A binder for this site on D-aminoacyl-tRNA deacylase from ticks (Ixodoidea) faced a problem of mixed chemistry. Acidic and basic side chains lay close together along a target helix, beside aromatic and aliphatic groups, so a charge suited to one neighbour could repel the next. All structures and outcomes described here came from computation, and none was measured in an experiment.

Target sequence: MRAVIQRVRSAAVHVDGRLISSIGRGLCVLIGIHRDDTEDDIDYIVRKILNLKLFDDDAGKRWKLSVRELQFEVLCVSQFTLYGTLKGNKPDFHLAMEGDRSKQFYERFLHKIRTEHKEDFVKNGEFGALMQVDIQNDGPVTLEIESSAFRKAVPLPQERGEPDGGAADNSVP

Starting minibinder, 83 residues: GPLKDYKELKKMVKKALKMDDKEFLKAYPKAEKKFYKTLDEIDEAADEADEDDYELLEALEMLEGRTYYAFREARRRYVRLQQ

Here is the predicted structure of the unmutated complex.
Amino acid sequence: MRAVIQRVRSAAVHVDGRLISSIGRGLCVLIGIHRDDTEDDIDYIVRKILNLKLFDDDAGKRWKLSVRELQFEVLCVSQFTLYGTLKGNKPDFHLAMEGDRSKQFYERFLHKIRTEHKEDFVKNGEFGALMQVDIQNDGPVTLEIESSAFRKAVPLPQERGEPDGGAADNSVP
Amino acid sequence: GPLKDYKELKKMVKKALKMDDKEFLKAYPKAEKKFYKTLDEIDEAADEADEDDYELLEALEMLEGRTYYAFREARRRYVRLQQ
Repeated sequence: MRAVIQRVRSAAVHVDGRLISSIGRGLCVLIGIHRDDTEDDIDYIVRKILNLKLFDDDAGKRWKLSVRELQFEVLCVSQFTLYGTLKGNKPDFHLAMEGDRSKQFYERFLHKIRTEHKEDFVKNGEFGALMQVDIQNDGPVTLEIESSAFRKAVPLPQERGEPDGGAADNSVP
Repeated sequence: GPLKDYKELKKMVKKALKMDDKEFLKAYPKAEKKFYKTLDEIDEAADEADEDDYELLEALEMLEGRTYYAFREARRRYVRLQQ
């Protein structure tokens, strides 16, 4: 599961000139769903979106407060093209989760982030529509995150057959 | 601390995965609570760490990944049993 996170003064989604949703200050988040994603991937991405220190404190010091701590808004937009690979100059999307399964998975993601934050503070686009996404990036601040880090850690020697003393394990208290 | 709670989580998950489905479902909420407690302690330790303590911050990131890995099979079984 991938997220592109942008800090915004405002963001909005229109479809065919109709306003679907908008936020003030907070985060605009593009969500890509991998064909192998599970509930673990949802949990990781939701915690990162809500807990990352992307905002200033009241003294103006950077990187001190999260969107959750400030009670700011989050606009989530489904973006399967985050799992685009290239075949020459043509994109290929075979890594993205398919059709109706992706829609159901995205709805579970939205439920999770609304539960962990607040129902009214989490806005959505229109899944599968051609959307006009207005993003007033504040900074700019843009982060790319991926939940596959713990999937890649699955084959780590210290986690598969190593006692608790592996080289990477030695850097943990 | 987070390392102690991580080690306890691993033991809880090992024990729960040996249970039948009825006993597993009774044990799962405690394992899930330990999982989130461990993640919260990792986040708190990262917030308290000096910004230039890269060795500690990297260790906490690795412990986060290991915490998700330790819990993944219990979560997969739980999700399957809810379907």

The binder met the target mainly through its second and third helices. Each candidate was made from, and compared with, the best design so far, called the template. Both chains had an Asp40 and an Asp43, so these are always identified by chain.

## Candidate 1: E55M

The change E55M, in helix 3, left predicted binding about the same. Neither glutamate nor methionine made a lasting contact with the target, although the pose shifted. The starting design remained the template.

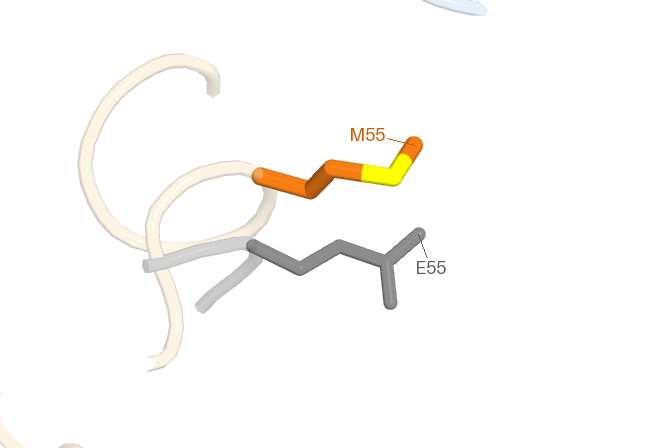
E55M, with the old side chain gray and the new one orange; target residues, blue in other close-ups, are too distant to be drawn. Each close-up shows one of several predicted models, with close polar atoms joined by dashes; a bond that most other predictions lack is treated as absent in the text.

## Candidate 2: L39I, E51P, A59L

Together, L39I, E51P and A59L made no appreciable difference to predicted binding and were not kept. In helix 2, Ile39 lay against target Arg47 as leucine had. Pro51 gave up a loop salt bridge to target Lys64, and position 59 in helix 3 remained without a steady partner. In the shifted pose, binder Arg66 gained a hydrogen bond to the backbone of target Val154, which may have offset the loss.

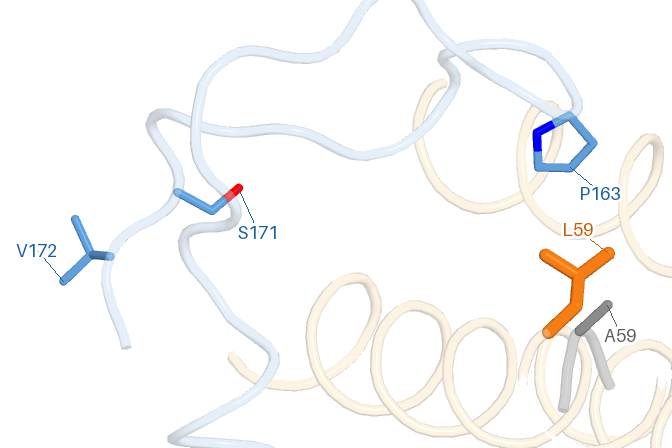
A59L with target Pro163, Ser171 and Val172.

## Candidate 3: F35Y, D43F, E51G

Combining F35Y, D43F and E51G was predicted to weaken binding greatly. In the template, binder Phe35 grazed target Asp43, while binder Asp43 and Glu51 formed salt bridges with target Arg47 and Lys64, respectively. The candidate could not be placed reliably, so its contacts were unknown. Since candidate 2 had tolerated losing the Lys64 bridge, D43F was a plausible cause, though it was not isolated.

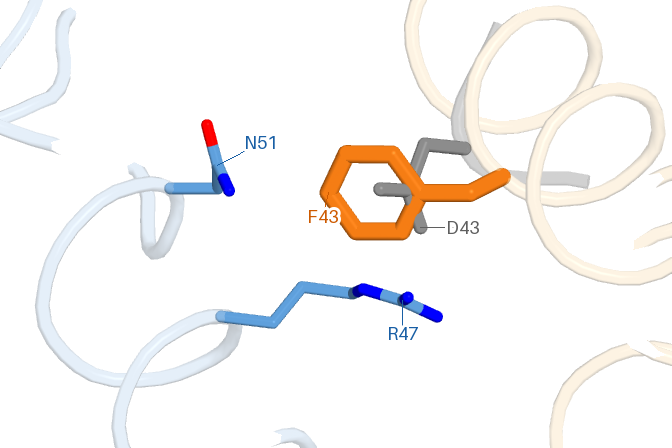
D43F with target Arg47 and Asn51.

## Candidate 4: E64D

Predicted binding fell sharply with E64D in helix 3. Glutamate had formed a salt bridge with target Lys48, whereas aspartate, one methylene shorter, only brushed that lysine and target Tyr44. The pose shifted, with binder Glu61 taking up Lys48 and binder Arg66 meeting target Leu156. Reach, as well as charge, appeared to matter at position 64.

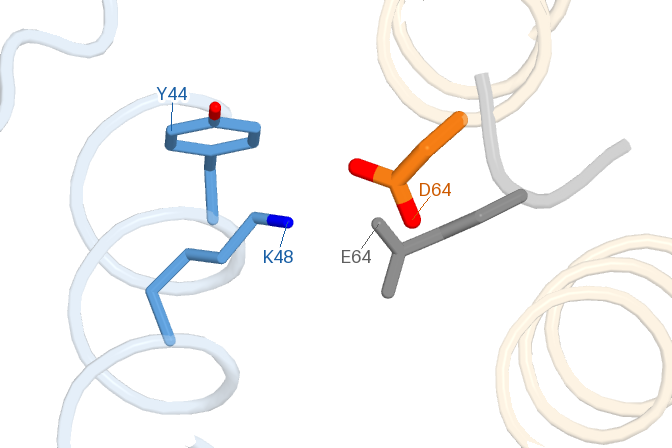
E64D with target Tyr44 and Lys48.

## Candidate 5: L3H

With L3H, in helix 1, modelled binding was essentially unchanged, and the template stood. Leucine had rested on target Val172 and Pro173. Histidine kept only the Val172 contact, but binder Leu56 picked up Pro173, perhaps evening the exchange.

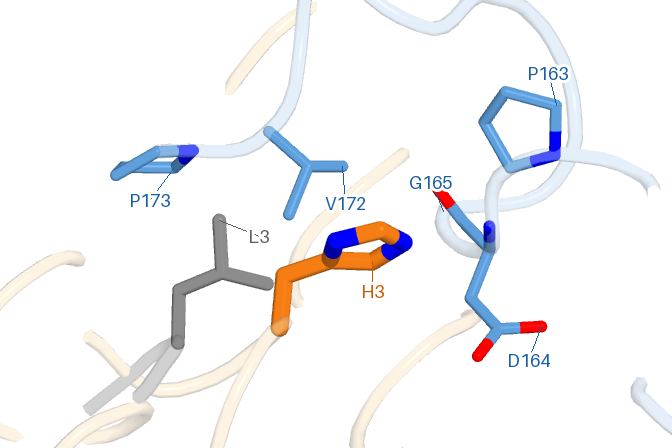
L3H with target Pro163, Asp164, Val172 and Pro173.

## Candidate 6: Y69M

Y69M, in helix 3, was predicted to strengthen binding and entered the template. Tyrosine had contacted target Val154; in a shifted pose, methionine settled against target Phe150 and Arg151. Its flexible, nonpolar chain probably fitted that surface better than a rigid ring, even though binder Arg72 now approached the like charge of Arg151.

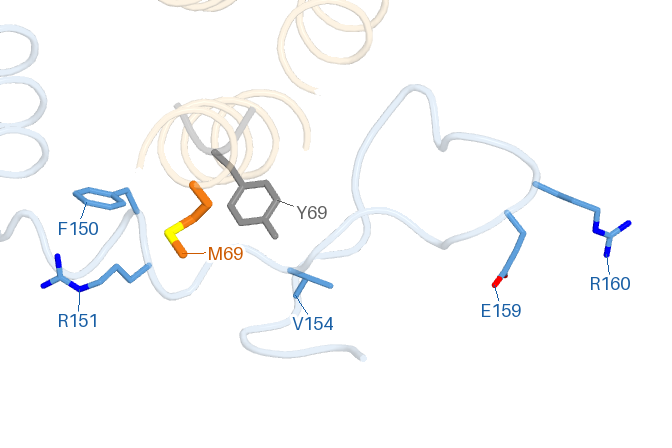
Y69M with target Phe150, Arg151 and Val154.

## Candidate 7: Y68R

The neighbouring change Y68R strengthened predicted binding and was carried forward. Arginine preserved tyrosine's packing against target Tyr44 and Phe150 while replacing a hydrogen bond to target Asp43 with a salt bridge. That pairing apparently outweighed the nearby positive charge of target Arg47. New hydrogen bonds also joined binder Tyr6 to target Glu159 and the backbone of binder Leu39 to Arg47.

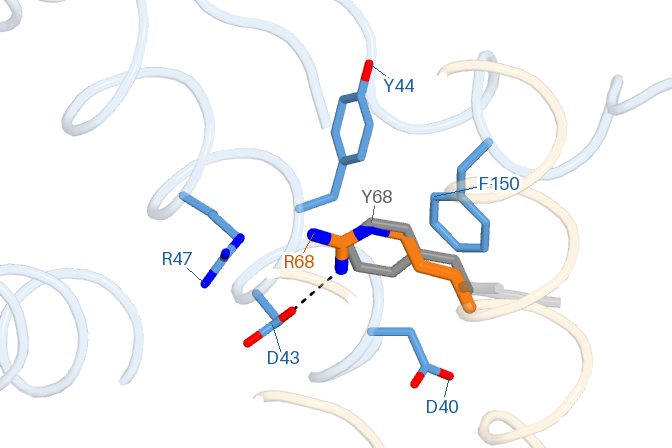
Y68R with target Asp43, Tyr44, Arg47 and Phe150.

## Candidate 8: L3K, E58G, E73F

L3K, E58G and E73F were jointly predicted to strengthen binding, and all three joined the template. Binder Leu3 had by now only skimmed target Leu156, whereas Lys3 hydrogen-bonded to the backbone of target Asp169. Positions 58 and 73 in helix 3 had no steady partner before or after. Binder Leu56 and Leu60 gained packing against target Ser171 and Val172, respectively, while binder Arg72 lost its contacts with target Asp40. A better hold on the target's C-terminal stretch may explain the gain, but no single change could be credited.

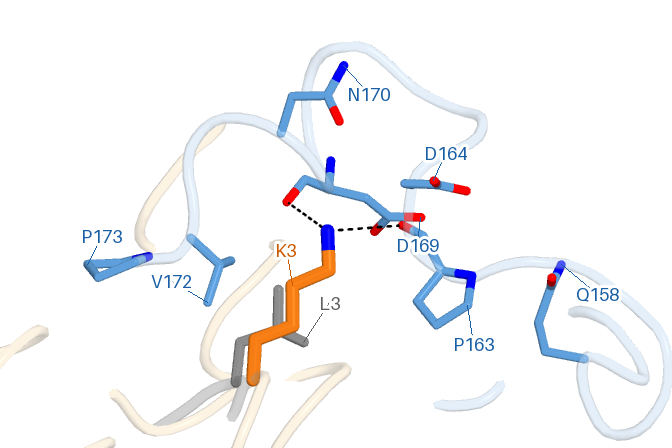
L3K with target Asp169, Asn170, Val172 and Pro173.

## Candidate 9: K7Y, D47E, R75H

A large loss of predicted binding followed K7Y, D47E and R75H. Binder Tyr7 scarcely reached target Glu159, and binder Glu47 preserved the salt bridge to target Lys53. In helix 3, Arg75 had bridged target Asp40 and Asp43, but histidine offered only a hydrogen bond to the former and packing against target Glu39. The pose shifted, and the C-terminal contacts gained in candidate 8 disappeared. Losing the charge at position 75 likely contributed, although the changes were not separated.

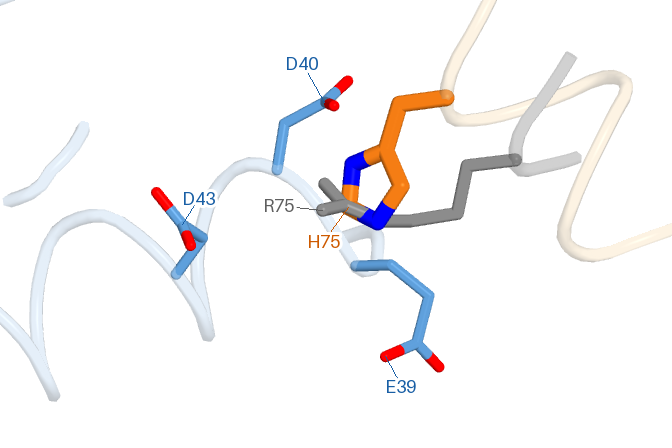
R75H with target Glu39, Asp40 and Asp43.

## Candidate 10: R68Q

R68Q was predicted to weaken binding. Glutamine still lay against target Tyr44 and Phe150 but could not form the salt bridge to target Asp43, suggesting that arginine's charge added something beyond packing. Binder Arg76 also came near the like charge of target Arg151.

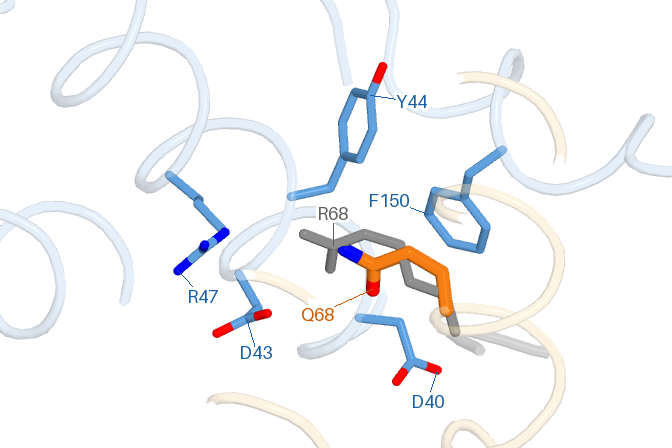
R68Q with target Asp43, Tyr44 and Phe150.

## Candidate 11: L56E, E61K, M69N

The helix 3 changes L56E, E61K and M69N severely weakened modelled binding. Glu56 lost leucine's packing against target Ser171 and Val172, and Lys61 lost a faint contact with target Ala153. Asn69 hydrogen-bonded to the backbone of target Phe150 instead of packing against it and Arg151. As the pose moved, binder Lys3, Leu60 and Arg66 also lost C-terminal contacts. Making two nonpolar contact residues polar was probably costly, though their shares were unresolved.

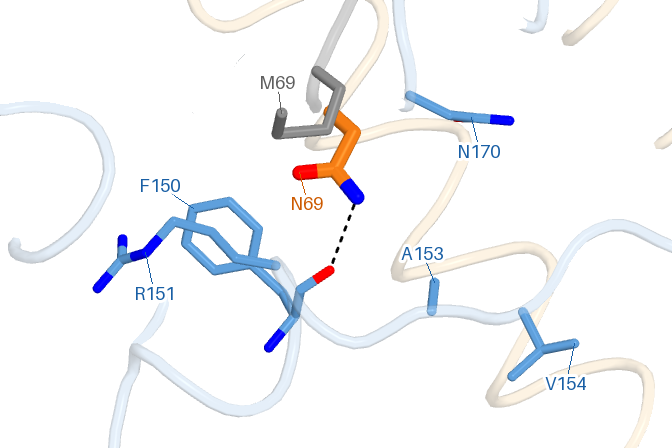
M69N with target Phe150, Arg151 and Val154.

## Candidate 12: G65F

Binding was predicted to weaken with G65F in helix 3. Glycine had lightly touched target Phe150 and Val154. Phenylalanine packed against Val154, but binder Arg66 lost its own packing there, and binder Met69 lost target Arg151. The ring seemed to win its contact by crowding its neighbours.

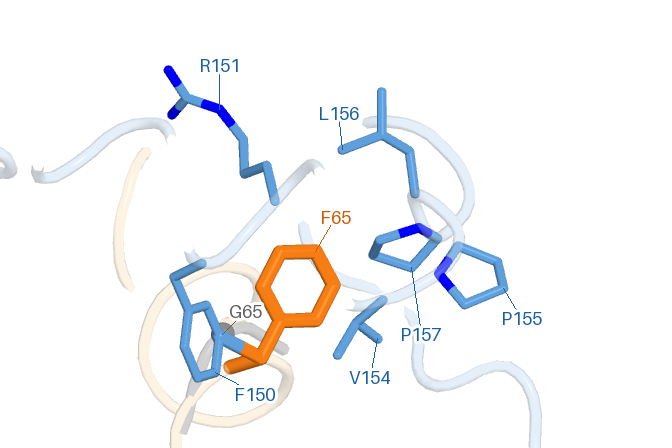
G65F with target Phe150, Arg151, Val154 and Pro155.

## Candidate 13: M62F, E64F, R75N

The candidate carrying M62F, E64F and R75N was predicted to bind far more weakly. In the template, Met62 rested on target Ala153 and Pro155, Glu64 paired with target Lys48, and Arg75 with target Asp40 and Asp43. No dependable pose emerged to show new contacts. Removing two salt-bridging side chains from helix 3 was a reasonable, but unproven, explanation.

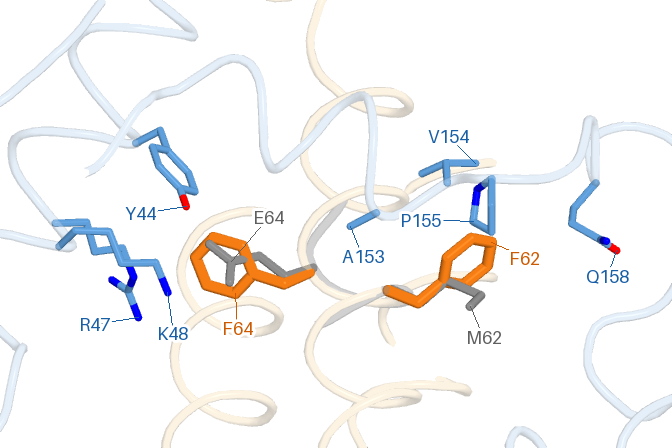
M62F and E64F laid onto the template's pose, with target Tyr44, Lys48, Ala153 and Pro155.

## Candidate 14: M62I

M62I had little effect on predicted binding and was not adopted. Methionine's packing against target Ala153 and Pro155 gave way to glancing contacts with target Ala153 and Ala168, and binder Leu56 lost target Ser171. Those particular contacts appeared to contribute little.

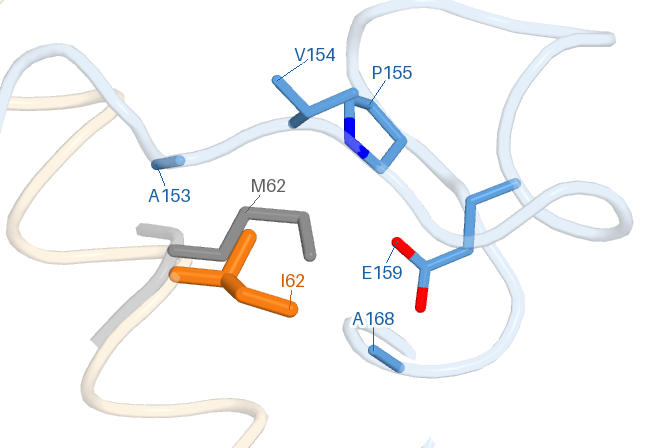
M62I with target Ala153, Pro155 and Ala168.

## Candidate 15: E61R

The charge reversal E61R left computed binding about level, and the template kept glutamate. Both side chains merely grazed target Ala153, consistent with a peripheral position where charge mattered little.

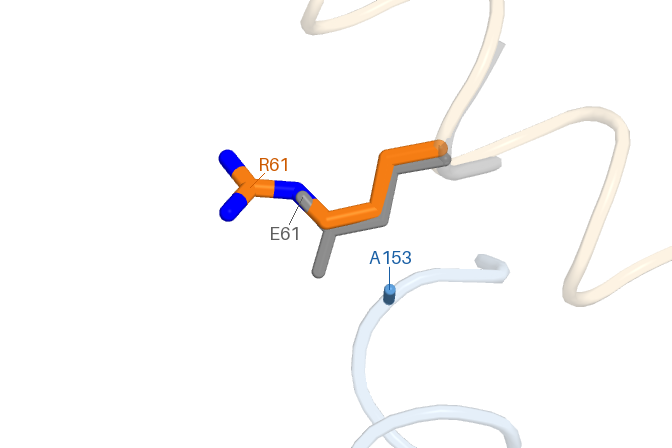
E61R with target Ala153.

## Candidate 16: R68D

The charge reversal R68D was predicted to weaken binding greatly. Aspartate formed a salt bridge with target Arg47, but it placed a negative charge beside target Asp43 and lost the packing against target Tyr44 and Phe150. Arg47 also gained binder Glu64 as a partner while losing its bonds to binder Leu39 and Asp40, and binder Lys3 lost its hydrogen bond. Pairing with Arg47 from this position seemed a poor exchange.

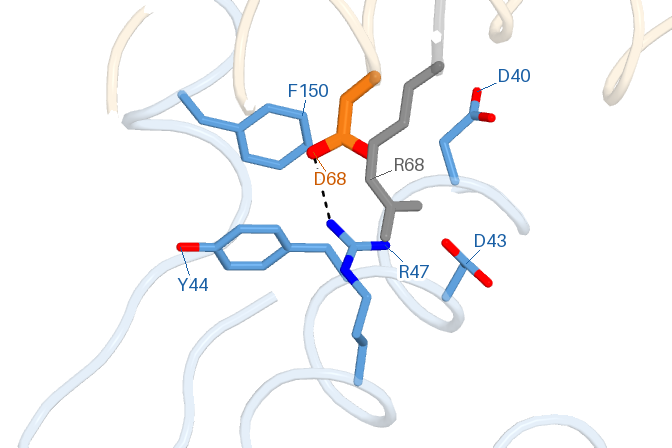
R68D with target Asp43, Tyr44, Arg47 and Phe150.

## Candidate 17: L39N

In helix 2, L39N caused a steep drop in predicted binding. Asparagine still lay against target Arg47, but the backbone hydrogen bond to it was lost, as was the salt bridge from binder Asp40. The pose shifted, giving binder Glu64 and Arg68 new polar partners while binder Leu56 and Arg66 lost packing. Because isoleucine had been tolerated in candidate 2, a nonpolar side chain here may help to position Arg47.

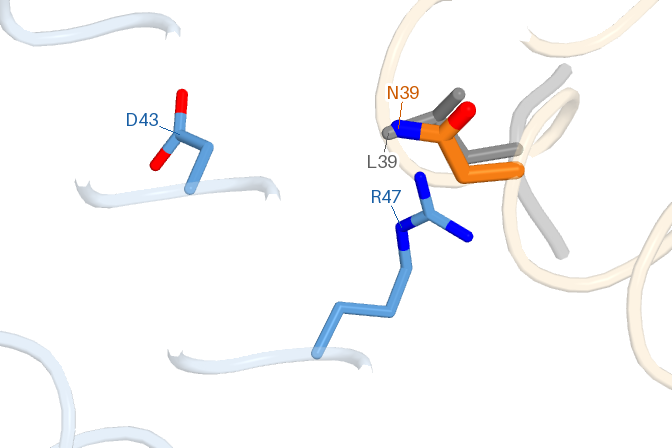
L39N with target Asp43 and Arg47.

## Candidate 18: R75K

R75K weakened predicted binding. Lysine retained the contact with target Glu39 and the salt bridge to target Asp43, but not the bridge to target Asp40. Arginine's broad guanidinium group could presumably span two carboxylates where lysine's single amine served one.

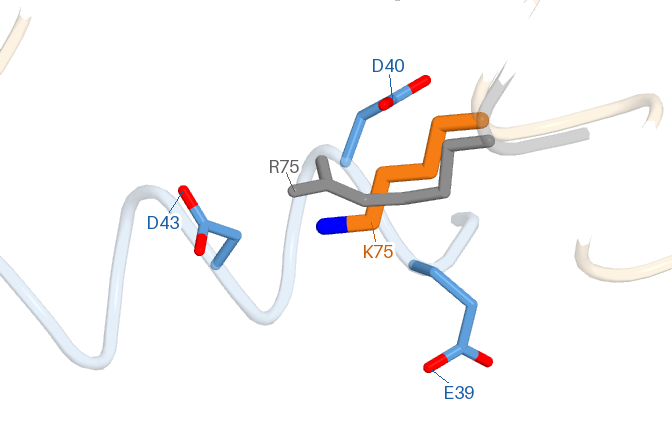
R75K with target Glu39, Asp40 and Asp43.

## The resulting design and the target's preferences

Candidate 8 was the best design overall. It carried L3K, E58G, Y68R, Y69M and E73F, had a confidently modelled interface, and was predicted to bind far more strongly than the starting design.

Final sequence: GPKKDYKELKKMVKKALKMDDKEFLKAYPKAEKKFYKTLDEIDEAADEADEDDYELLGALEMLEGRTRMAFRFARRRYVRLQQ

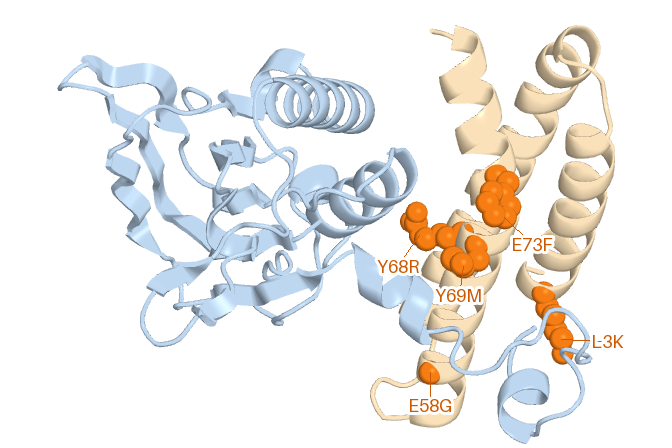
The final complex, with the target pale blue, the binder pale orange and side chains that differ from the start as orange spheres.

The predictions favored long, charged side chains on helix 3 facing the target's charged helix. Binder Arg75 spanned target Asp40 and Asp43, binder Arg68 paired with target Asp43 while lying against Tyr44 and Phe150, and binder Glu64 reached target Lys48. On helix 2, they favored a nonpolar residue at position 39, with binder Asp40 and Asp43 engaging target Arg47. An acidic residue at binder position 47 met target Lys53.

Toward the target's C terminus, the preferred arrangement had methionine at binder position 69 against target Phe150 and Arg151, with glycine leaving room at position 65. Binder Lys3, Leu56 and Leu60 held the target's final residues, although evidence for their value came from combined changes. Binder positions 55, 61 and 62 tolerated the single changes tried.

The predictions argued against shortening Glu64, neutralizing or reversing the charge at position 68, making position 39 polar, adding a bulky ring at position 65, or replacing Arg75, even with lysine.